# Minibinder variants against a Bacillus histidine kinase

The target is a histidine kinase from Bacillus, possibly a single domain of it.

Target sequence: MNKWERMSQDSSFRQAYEAREKVLMDEAAKFAYAEQKGIEKGIEKGIEQGKIQLIRGMHKNGMPIEDIAKFTSLNIEEIRNILQA

Starting binder: SRRARRRVERALRRIERVLAGLPPDTPIAASPDAQERIADALGEIIALAAASPGLRGLRELPREVALALLRESGVTVREIQRLVRRIRRALRQ

Predicted complex (target, then binder):
């Protein structure tokens, strides 16, 4: 009986260890994915802010909206919306 | 002409101050404050070049970098530094 219990406990211990390792690896992967998505969103927001500031800079220095649209390949309504915000 | 040239020089100095201390391979998009300041200065340079016949040759130099800022995050400090040097060279000629 003790030999059977030791063999069973050894197998259960290894299975529990491997299961716990998998859970920790899965949680680490979820965290890394969430962090990457947060970094990607931050870069996308920075690009949008840079676009707005470029267009505002051109306009406040006298470039007409039509010329801004030609330079940026944006339509005039997009330019007006950016300048009103 | 002479006034527009001086304003372009001031805008270039603003860009250089923003870039000071940043590693050359850093994407500008990774620093939203730096990108905003550089984009604002580039917008001024583009408008001055468009409005000033003596600066007409300058318009194409900032266009590629400005359009990259509009669409992509890959523009680096080094690329902006190269643009600044090209604009200065064009102003002297």
């Amino acid at each position: 009986m003790n030999k059977w219990e030791r063999m069973s406990q050894d197998s259960s211990f290894r299975q529990a260890y491997e299961a716990r390792e998998k859970v920790l690896m899965d949680e680490a992967a979820k965290f890394a994915y969430a962090e990457q998505k947060g970094i990607e969103k931050g870069i996308e927001k920075g690009i949008e802010q840079g676009k707005i500031q470029l267009i505002r800079g051109m306009h406040k220095n006298g470039m007409p909206i039509e010329d801004i649209a030609k330079f940026t390949s944006l339509n005039i309504e997009e330019i007006r919306n950016i300048l009103q915000a | 002409s002479r006034r527009a040239r001086r304003r372009v020089e001031r805008a270039l100095r603003r860009i250089e101050r923003v870039l000071a201390g940043l590693p050359p391979d850093t994407p500008i998009a990774a620093s939203p404050d730096a990108q905003e300041r550089i984009a604002d200065a580039l917008g001024e340079i583009i408008a001055l070049a468009a409005a000033s016949p003596g600066l007409r040759g300058l318009r194409e130099l900032p266009r590629e970098v400005a359009l990259a800022l509009l669409r992509e995050s890959g523009v680096t400090v080094r690329e902006i530094q190269r643009l600044v040097r090209r604009i200065r060279r064009a102003l002297r000629q």

All structures and binding effects described here are inferred by computation, not observed in experiments.

1. Predicted affinity for the target after Q35N/S73P: greatly improved. On the binder's second helix, Q35 rests against target G50, whereas the shorter N35 forms a hydrogen bond to the backbone of target G46. Glycine leaves the backbone accessible, which may suit a short amide. Binder position 73, in a loop, only grazes target I47 before and after, though proline could stiffen that loop. Neither replacement can be credited alone, and both enter the parent, the design on which the next variant is built.

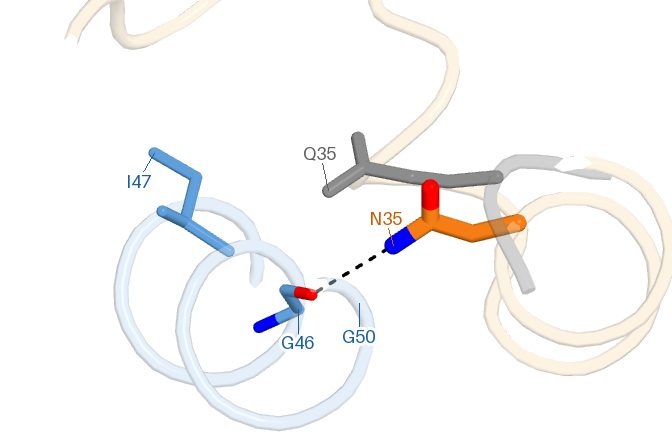
Q35N near target G46, I47 and G50, with the old side chain in gray, the new one in orange and target residues in blue. Dashes in these pictures mark polar contacts in a single prediction; only those that persist from model to model count as bonds in the text.

2. Due to P62A/V65F, the modelled interaction is reinforced. Both positions lie on the binder's third helix, where A62 now brushes target F71 and position 65 still makes no lasting contact. Elsewhere, binder E36 reaches target Q49, binder L42 meets target L54, and binder R63 hydrogen-bonds to the backbone of target F71, while binder A29 leaves target G46. The benefit may be indirect, perhaps because removing a proline lets the helix settle differently. Both replacements are kept.

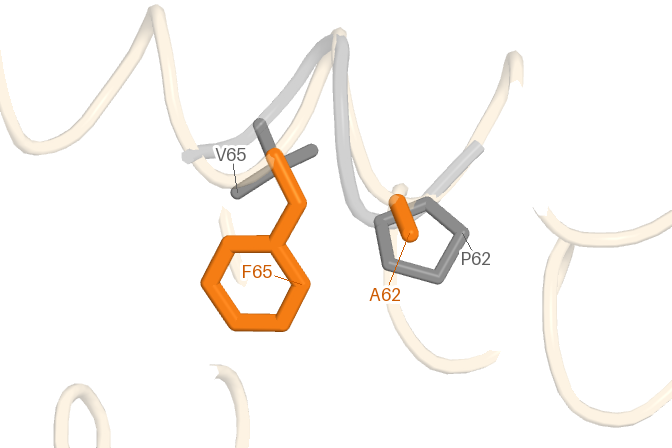
P62A/V65F on the binder, with no target residue near enough to be drawn.

3. With E36N/R63V, the binder is expected to bind the target less readily. On the second helix, N36 keeps glutamate's contact with target Q53 but not with Q49. On the third, V63 still leans on target F71, yet has no side-chain donor to replace arginine's hydrogen bond to that residue's backbone. Either loss could matter, and the parent stays.

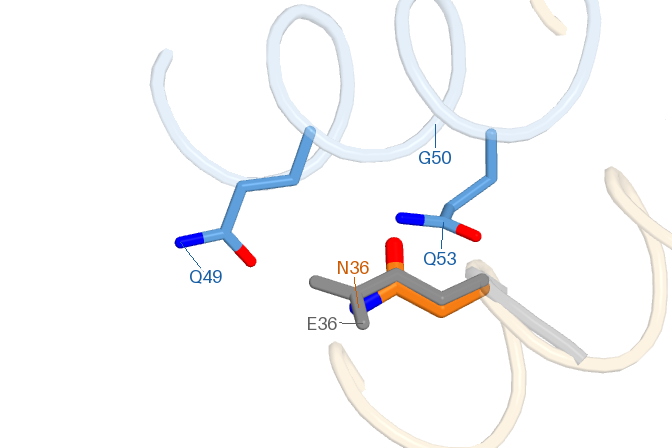
E36N beside target Q49, G50 and Q53.

4. A30Q/N35A/I46L/A49S in the binder: likely a poorer binder than the parent, by prediction. Loop residue Q30 extends over target I39 and I43, and S49, like alanine, stays clear of the target. A35 still touches target G46 but cannot make asparagine's hydrogen bond. On the second helix, I46 fits among target M58, M63 and F71; the differently branched L46 misses M63, and neighboring binder A47 loses M58. These losses plausibly outweigh the added loop contact, and the variant is dropped.

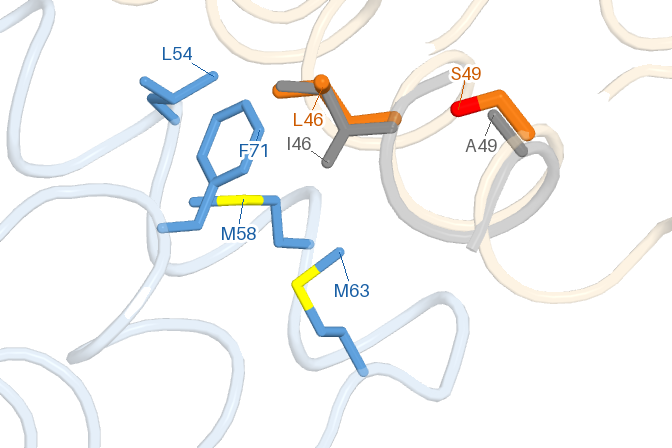
I46L/A49S with target L54, M58, M63 and F71.

5. Predicted affinity for the E44D/L70T variant goes down sharply. Binder E44, on the second helix, lies against target N61, and D44 makes a hydrogen bond there plus a salt bridge to target K60. However, binder L70, on the third helix, covers target K51, L54 and T72, while the smaller, polar T70 reaches only K51. Binder R7 also loses its hydrogen bond to target N61. The new polar contacts apparently cannot make up for these losses, so the parent is retained.

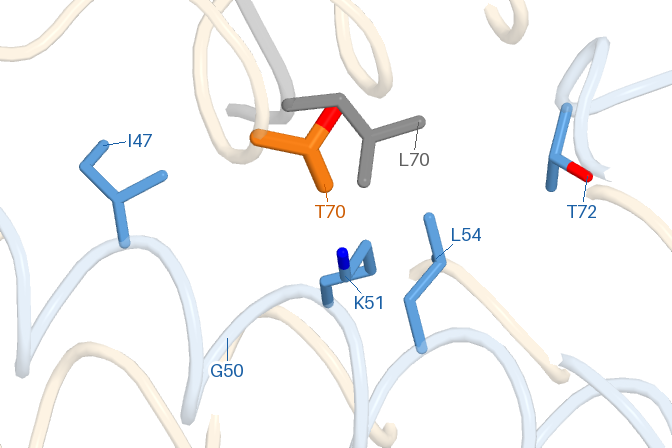
L70T among target I47, G50, K51, L54 and T72.

6. Bearing N35L/G43A/F65V/P73S, the binder is predicted to bind the target less strongly. On the second helix, A43 presses on target L54, G57 and M58, which glycine only skims. L35 exchanges the hydrogen bond to target G46 for contact with G50. V65 remains off the interface, and S73 gives up the contact that proline makes with target I47 in this parent. Both variants that replace N35 fare worse, suggesting that its bond helps, although each has other changes. Nothing is carried forward.

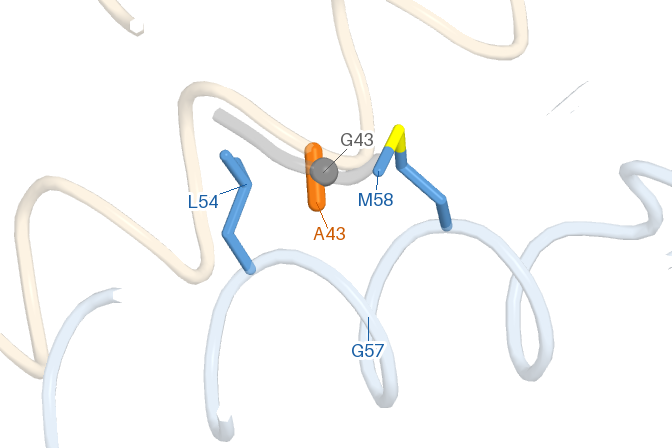
G43A facing target L54, G57 and M58.

7. Computed affinity for the target after I46F/A47F: greatly reduced. In the parent, binder I46 sits among target M58, M63 and F71, and binder A47 lies against target M58 and N61. The variant has no reliable modelled placement, so its contacts cannot be read. Adjacent aromatic rings may simply be too bulky for this close fit. The parent stands.

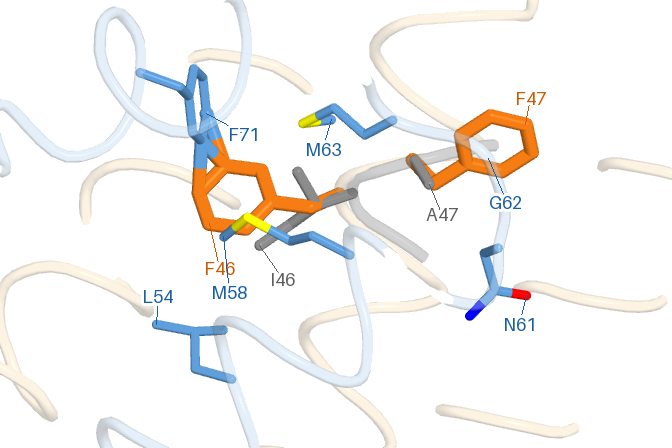
I46F/A47F with target L54, M58, N61, G62, M63 and F71.

8. Due to E44T/R63I, the predicted interaction is severely undermined. Binder T44 keeps the contact with target N61 and adds a hydrogen bond to it. Binder I63, like valine earlier, touches target F71 without bonding to its backbone. That missing bond is a plausible cause, but threonine also removes a charge and favors helices less than glutamate does. The variant is set aside.

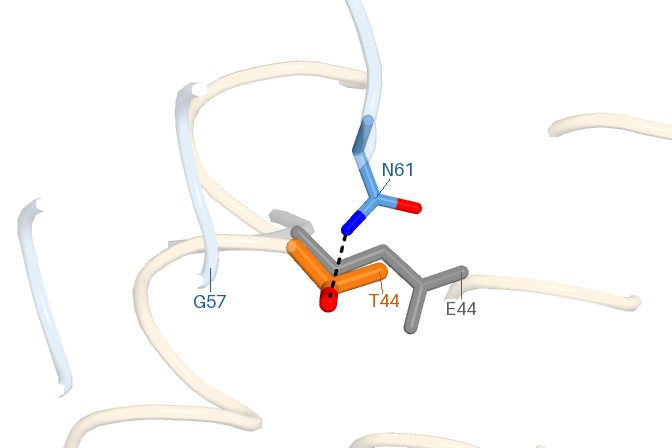
E44T next to target G57 and N61.

9. Carrying I46L/R63W, the binder is expected to bind the target far less readily. Binder L46 now reaches only target M58, losing M63 and F71, and binder A47 again slips off target M58. Binder W63 spreads across target F71 and T72 but lacks arginine's backbone hydrogen bond. A larger surface at 63 does not seem to compensate for the lost bond and the poorer fit at 46. The parent is unchanged.

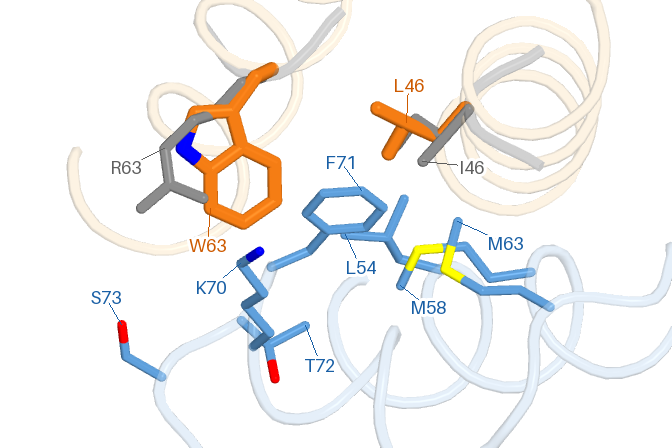
I46L/R63W with target L54, M58, M63, K70, F71, T72 and S73.

10. I46V/A62G in the binder: likely on par with the parent in predicted binding. Binder V46 preserves isoleucine's contacts with target M58, M63 and F71, and binder G62 grazes target F71 as alanine does. Valine and isoleucine both branch at the beta carbon, whereas leucine branches farther out, so this patch may select for shape as well as hydrophobicity. With no clear gain, neither replacement is adopted.

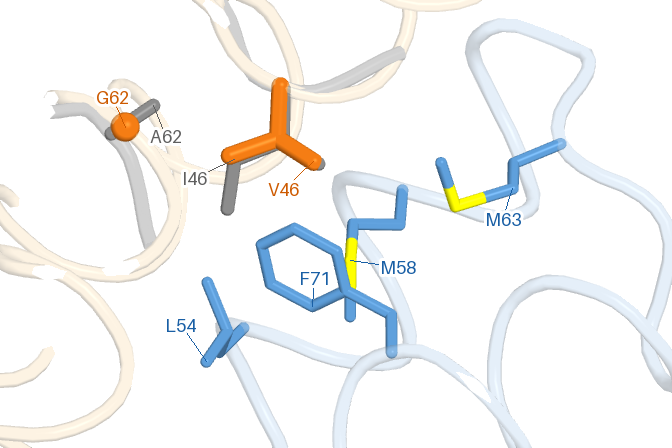
I46V/A62G near target L54, M58, M63 and F71.

11. Predicted affinity for the A29M/E36N variant stays about the same. In the binder's loop, A29 touches target I43, while the longer M29 lies on target G46 and I47. Binder N36 again keeps target Q53 and loses Q49, and binder N35 loses its bond to target G46, perhaps offset by the methionine. E36N is tolerated here, which points to R63V as the likelier problem in variant 3. The parent remains.

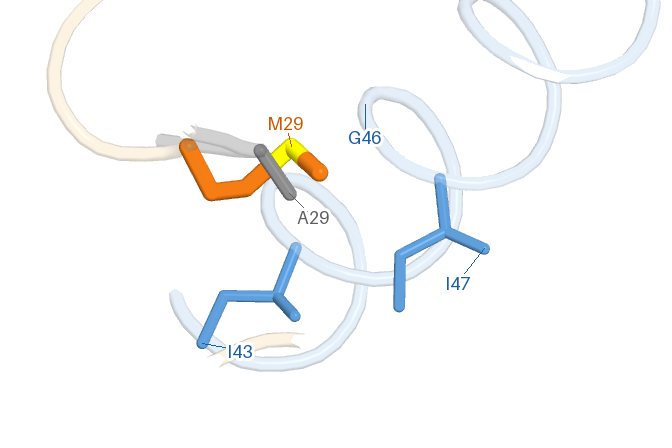
A29M alongside target I43, G46 and I47.

12. Bearing G21P/A30L/A49I/V75L, the binder is predicted to bind the target more strongly. Only loop position 30 meets the target directly: alanine just reaches target I43, while leucine settles against G42 and I43, a nonpolar surface that suits it. Positions 21, 49 and 75 could act through the binder's own fold. Binder A29, A50 and R59 gain contacts with target G46, M63 and F71, respectively, while binder E36, L70 and P73 lose those with target Q49, T72 and I47. The credit cannot be divided, and all four replacements join the parent.

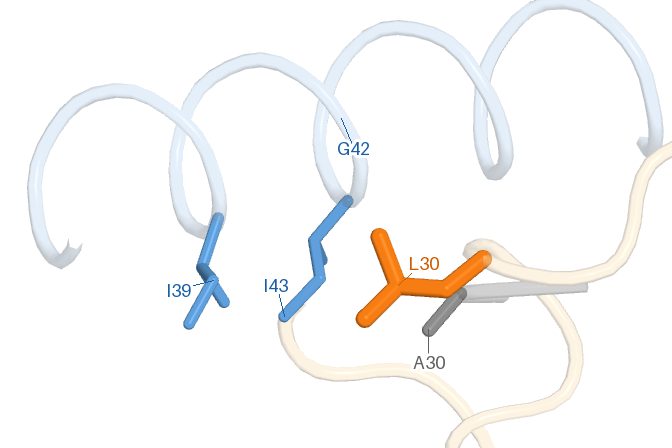
A30L near target I39, G42 and I43.

13. Predicted affinity for the target after E44D/R63L: greatly reduced. In the new parent, binder E44 rests on target N61, and binder R63 lies on target F71 while hydrogen-bonding to its backbone and to target S73. No trustworthy arrangement emerges for the variant. Leucine cannot supply those bonds, but E44D also appears in an earlier large decline, so either replacement may contribute. Both are discarded.

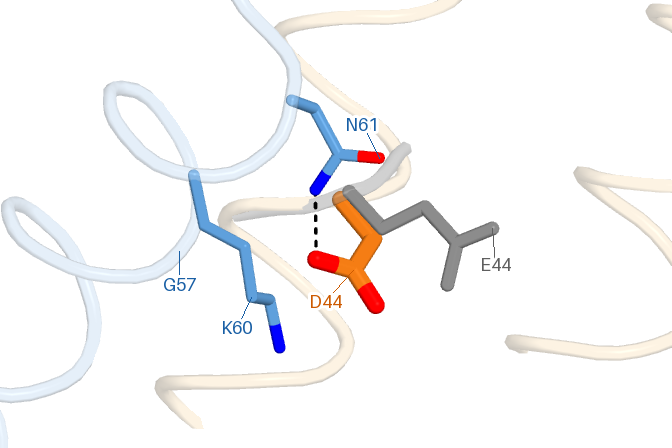
E44D with target G57, K60 and N61.

14. With A39N/R59K, the modelled interaction is essentially undisturbed. On the binder's second helix, N39 meets target G50, Q53 and L54 just as alanine does. On the third, K59 takes over arginine's contact with target F71, as might be expected of another long, positive side chain. Both positions appear to allow some latitude, and the parent is kept.

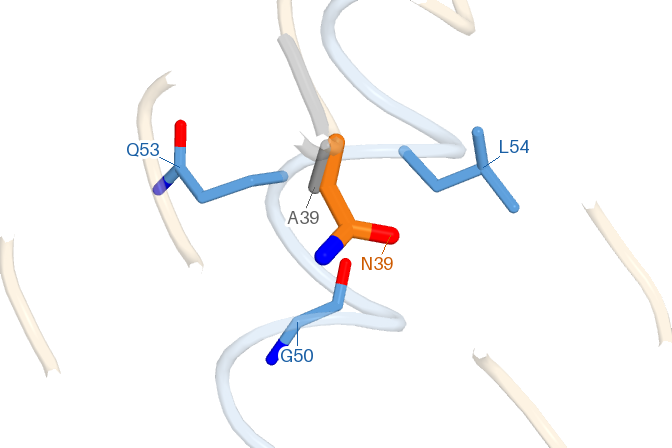
A39N facing target G50, Q53 and L54.

15. Carrying A39H/D40W, the binder is expected to bind the target about as before. Binder H39 also maintains the contacts with target G50, Q53 and L54. Binder D40 has a hydrogen bond to target Q53 and a salt bridge to K60; W40 instead lies across target R56, G57 and K60, while binder E36 picks up a bond to target Q53. Aromatic contact with long basic side chains may balance the lost charge pairing. The parent does not change.

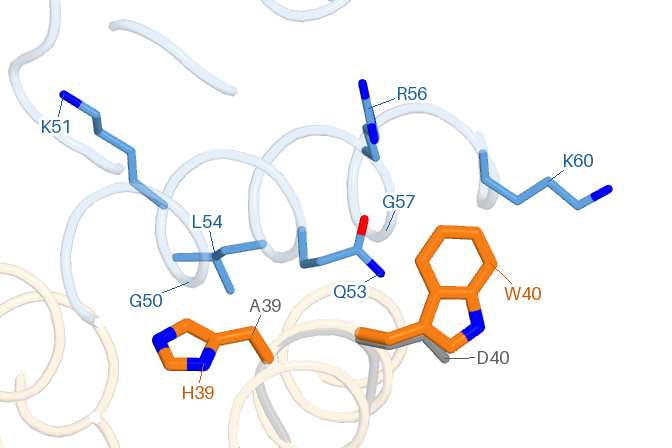
A39H/D40W with target G50, K51, Q53, L54, R56, G57 and K60.

16. L30N/D40E/A47N/E72N in the binder: likely a much poorer binder than the parent, as modelled. Binder N30 retains only a faint touch on target I43, and binder E40 loses aspartate's bonds to target Q53 and K60. Binder N47 still meets target N61, but nearby binder E44 and I46 lose target N61 and M63, respectively. In a binder loop, N72 removes a like-charge approach to target E44, along with contact to target I47. Any electrostatic relief seems outweighed by these scattered losses, and the variant is dropped.

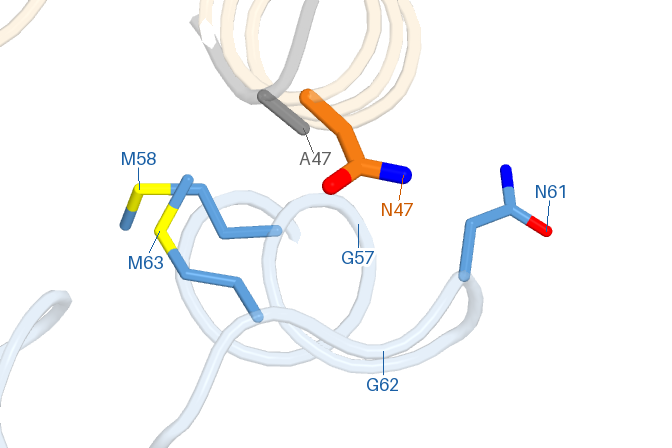
A47N near target G57, M58, N61, G62 and M63.

17. Predicted affinity for the A66R/L70A variant goes down steeply. On the binder's third helix, R66 builds on alanine's slight contact with target L54 and F71, adding a bond to the F71 backbone. But A70 abandons leucine's hold on target K51 and L54 and only skims I47. Binder I46 and A50 also lose target M63, and binder R59 loses target F71. As in variant 5, shrinking position 70 takes it off target L54, a plausible cause, though R66 may also disturb the fit. The parent stands.

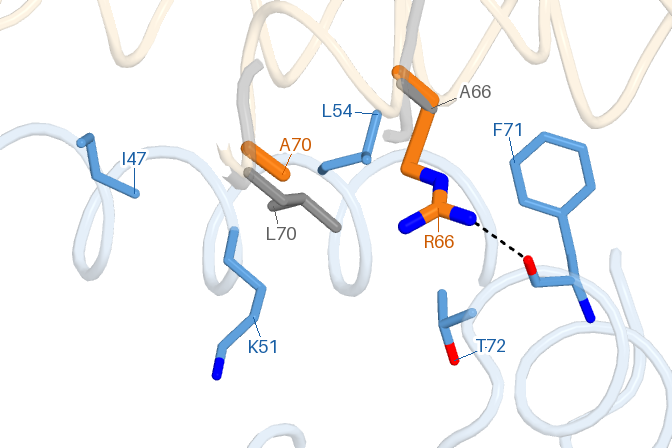
A66R/L70A among target I47, K51, L54, F71 and T72.

The best design overall is variant 12, which carries G21P/A30L/Q35N/A49I/P62A/V65F/S73P/V75L. Its interface is modelled with confidence, and it is predicted to bind far better than the starting design.

Final binder: SRRARRRVERALRRIERVLAPLPPDTPIALSPDANERIADALGEIIALIAASPGLRGLRELAREFALALLREPGLTVREIQRLVRRIRRALRQ

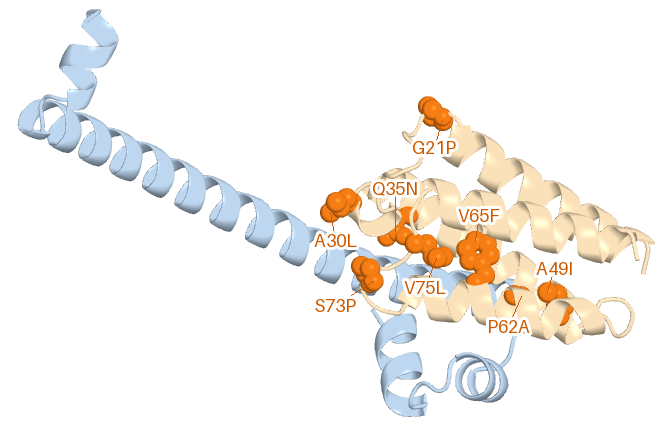
The whole final complex, with the target in pale blue, the binder in pale orange and side chains that differ from the start as orange spheres.

The predictions favor a binder whose second and third helices cover the target's nonpolar L54, M58, M63 and F71. That means a beta-branched isoleucine or valine at binder position 46, a small neighbor at 47, and leucine at 70 against target K51 and L54. They also favor arginine at binder position 63, bonding to the backbone of target F71 and to target S73. Toward the other end, they favor leucine at binder position 30 over target G42 and I43, and asparagine at 35 for the backbone of target G46.

Binder E44 beside target N61 is best retained, while binder positions 36, 39 and 59 appear more forgiving. At binder position 40, aspartate or tryptophan can face target K60. The predictions argue against leucine at 46, paired aromatics at 46 and 47, nonpolar replacements at 63 and smaller side chains at 70. Because every variant combines replacements, these preferences are inferred from patterns and none is isolated.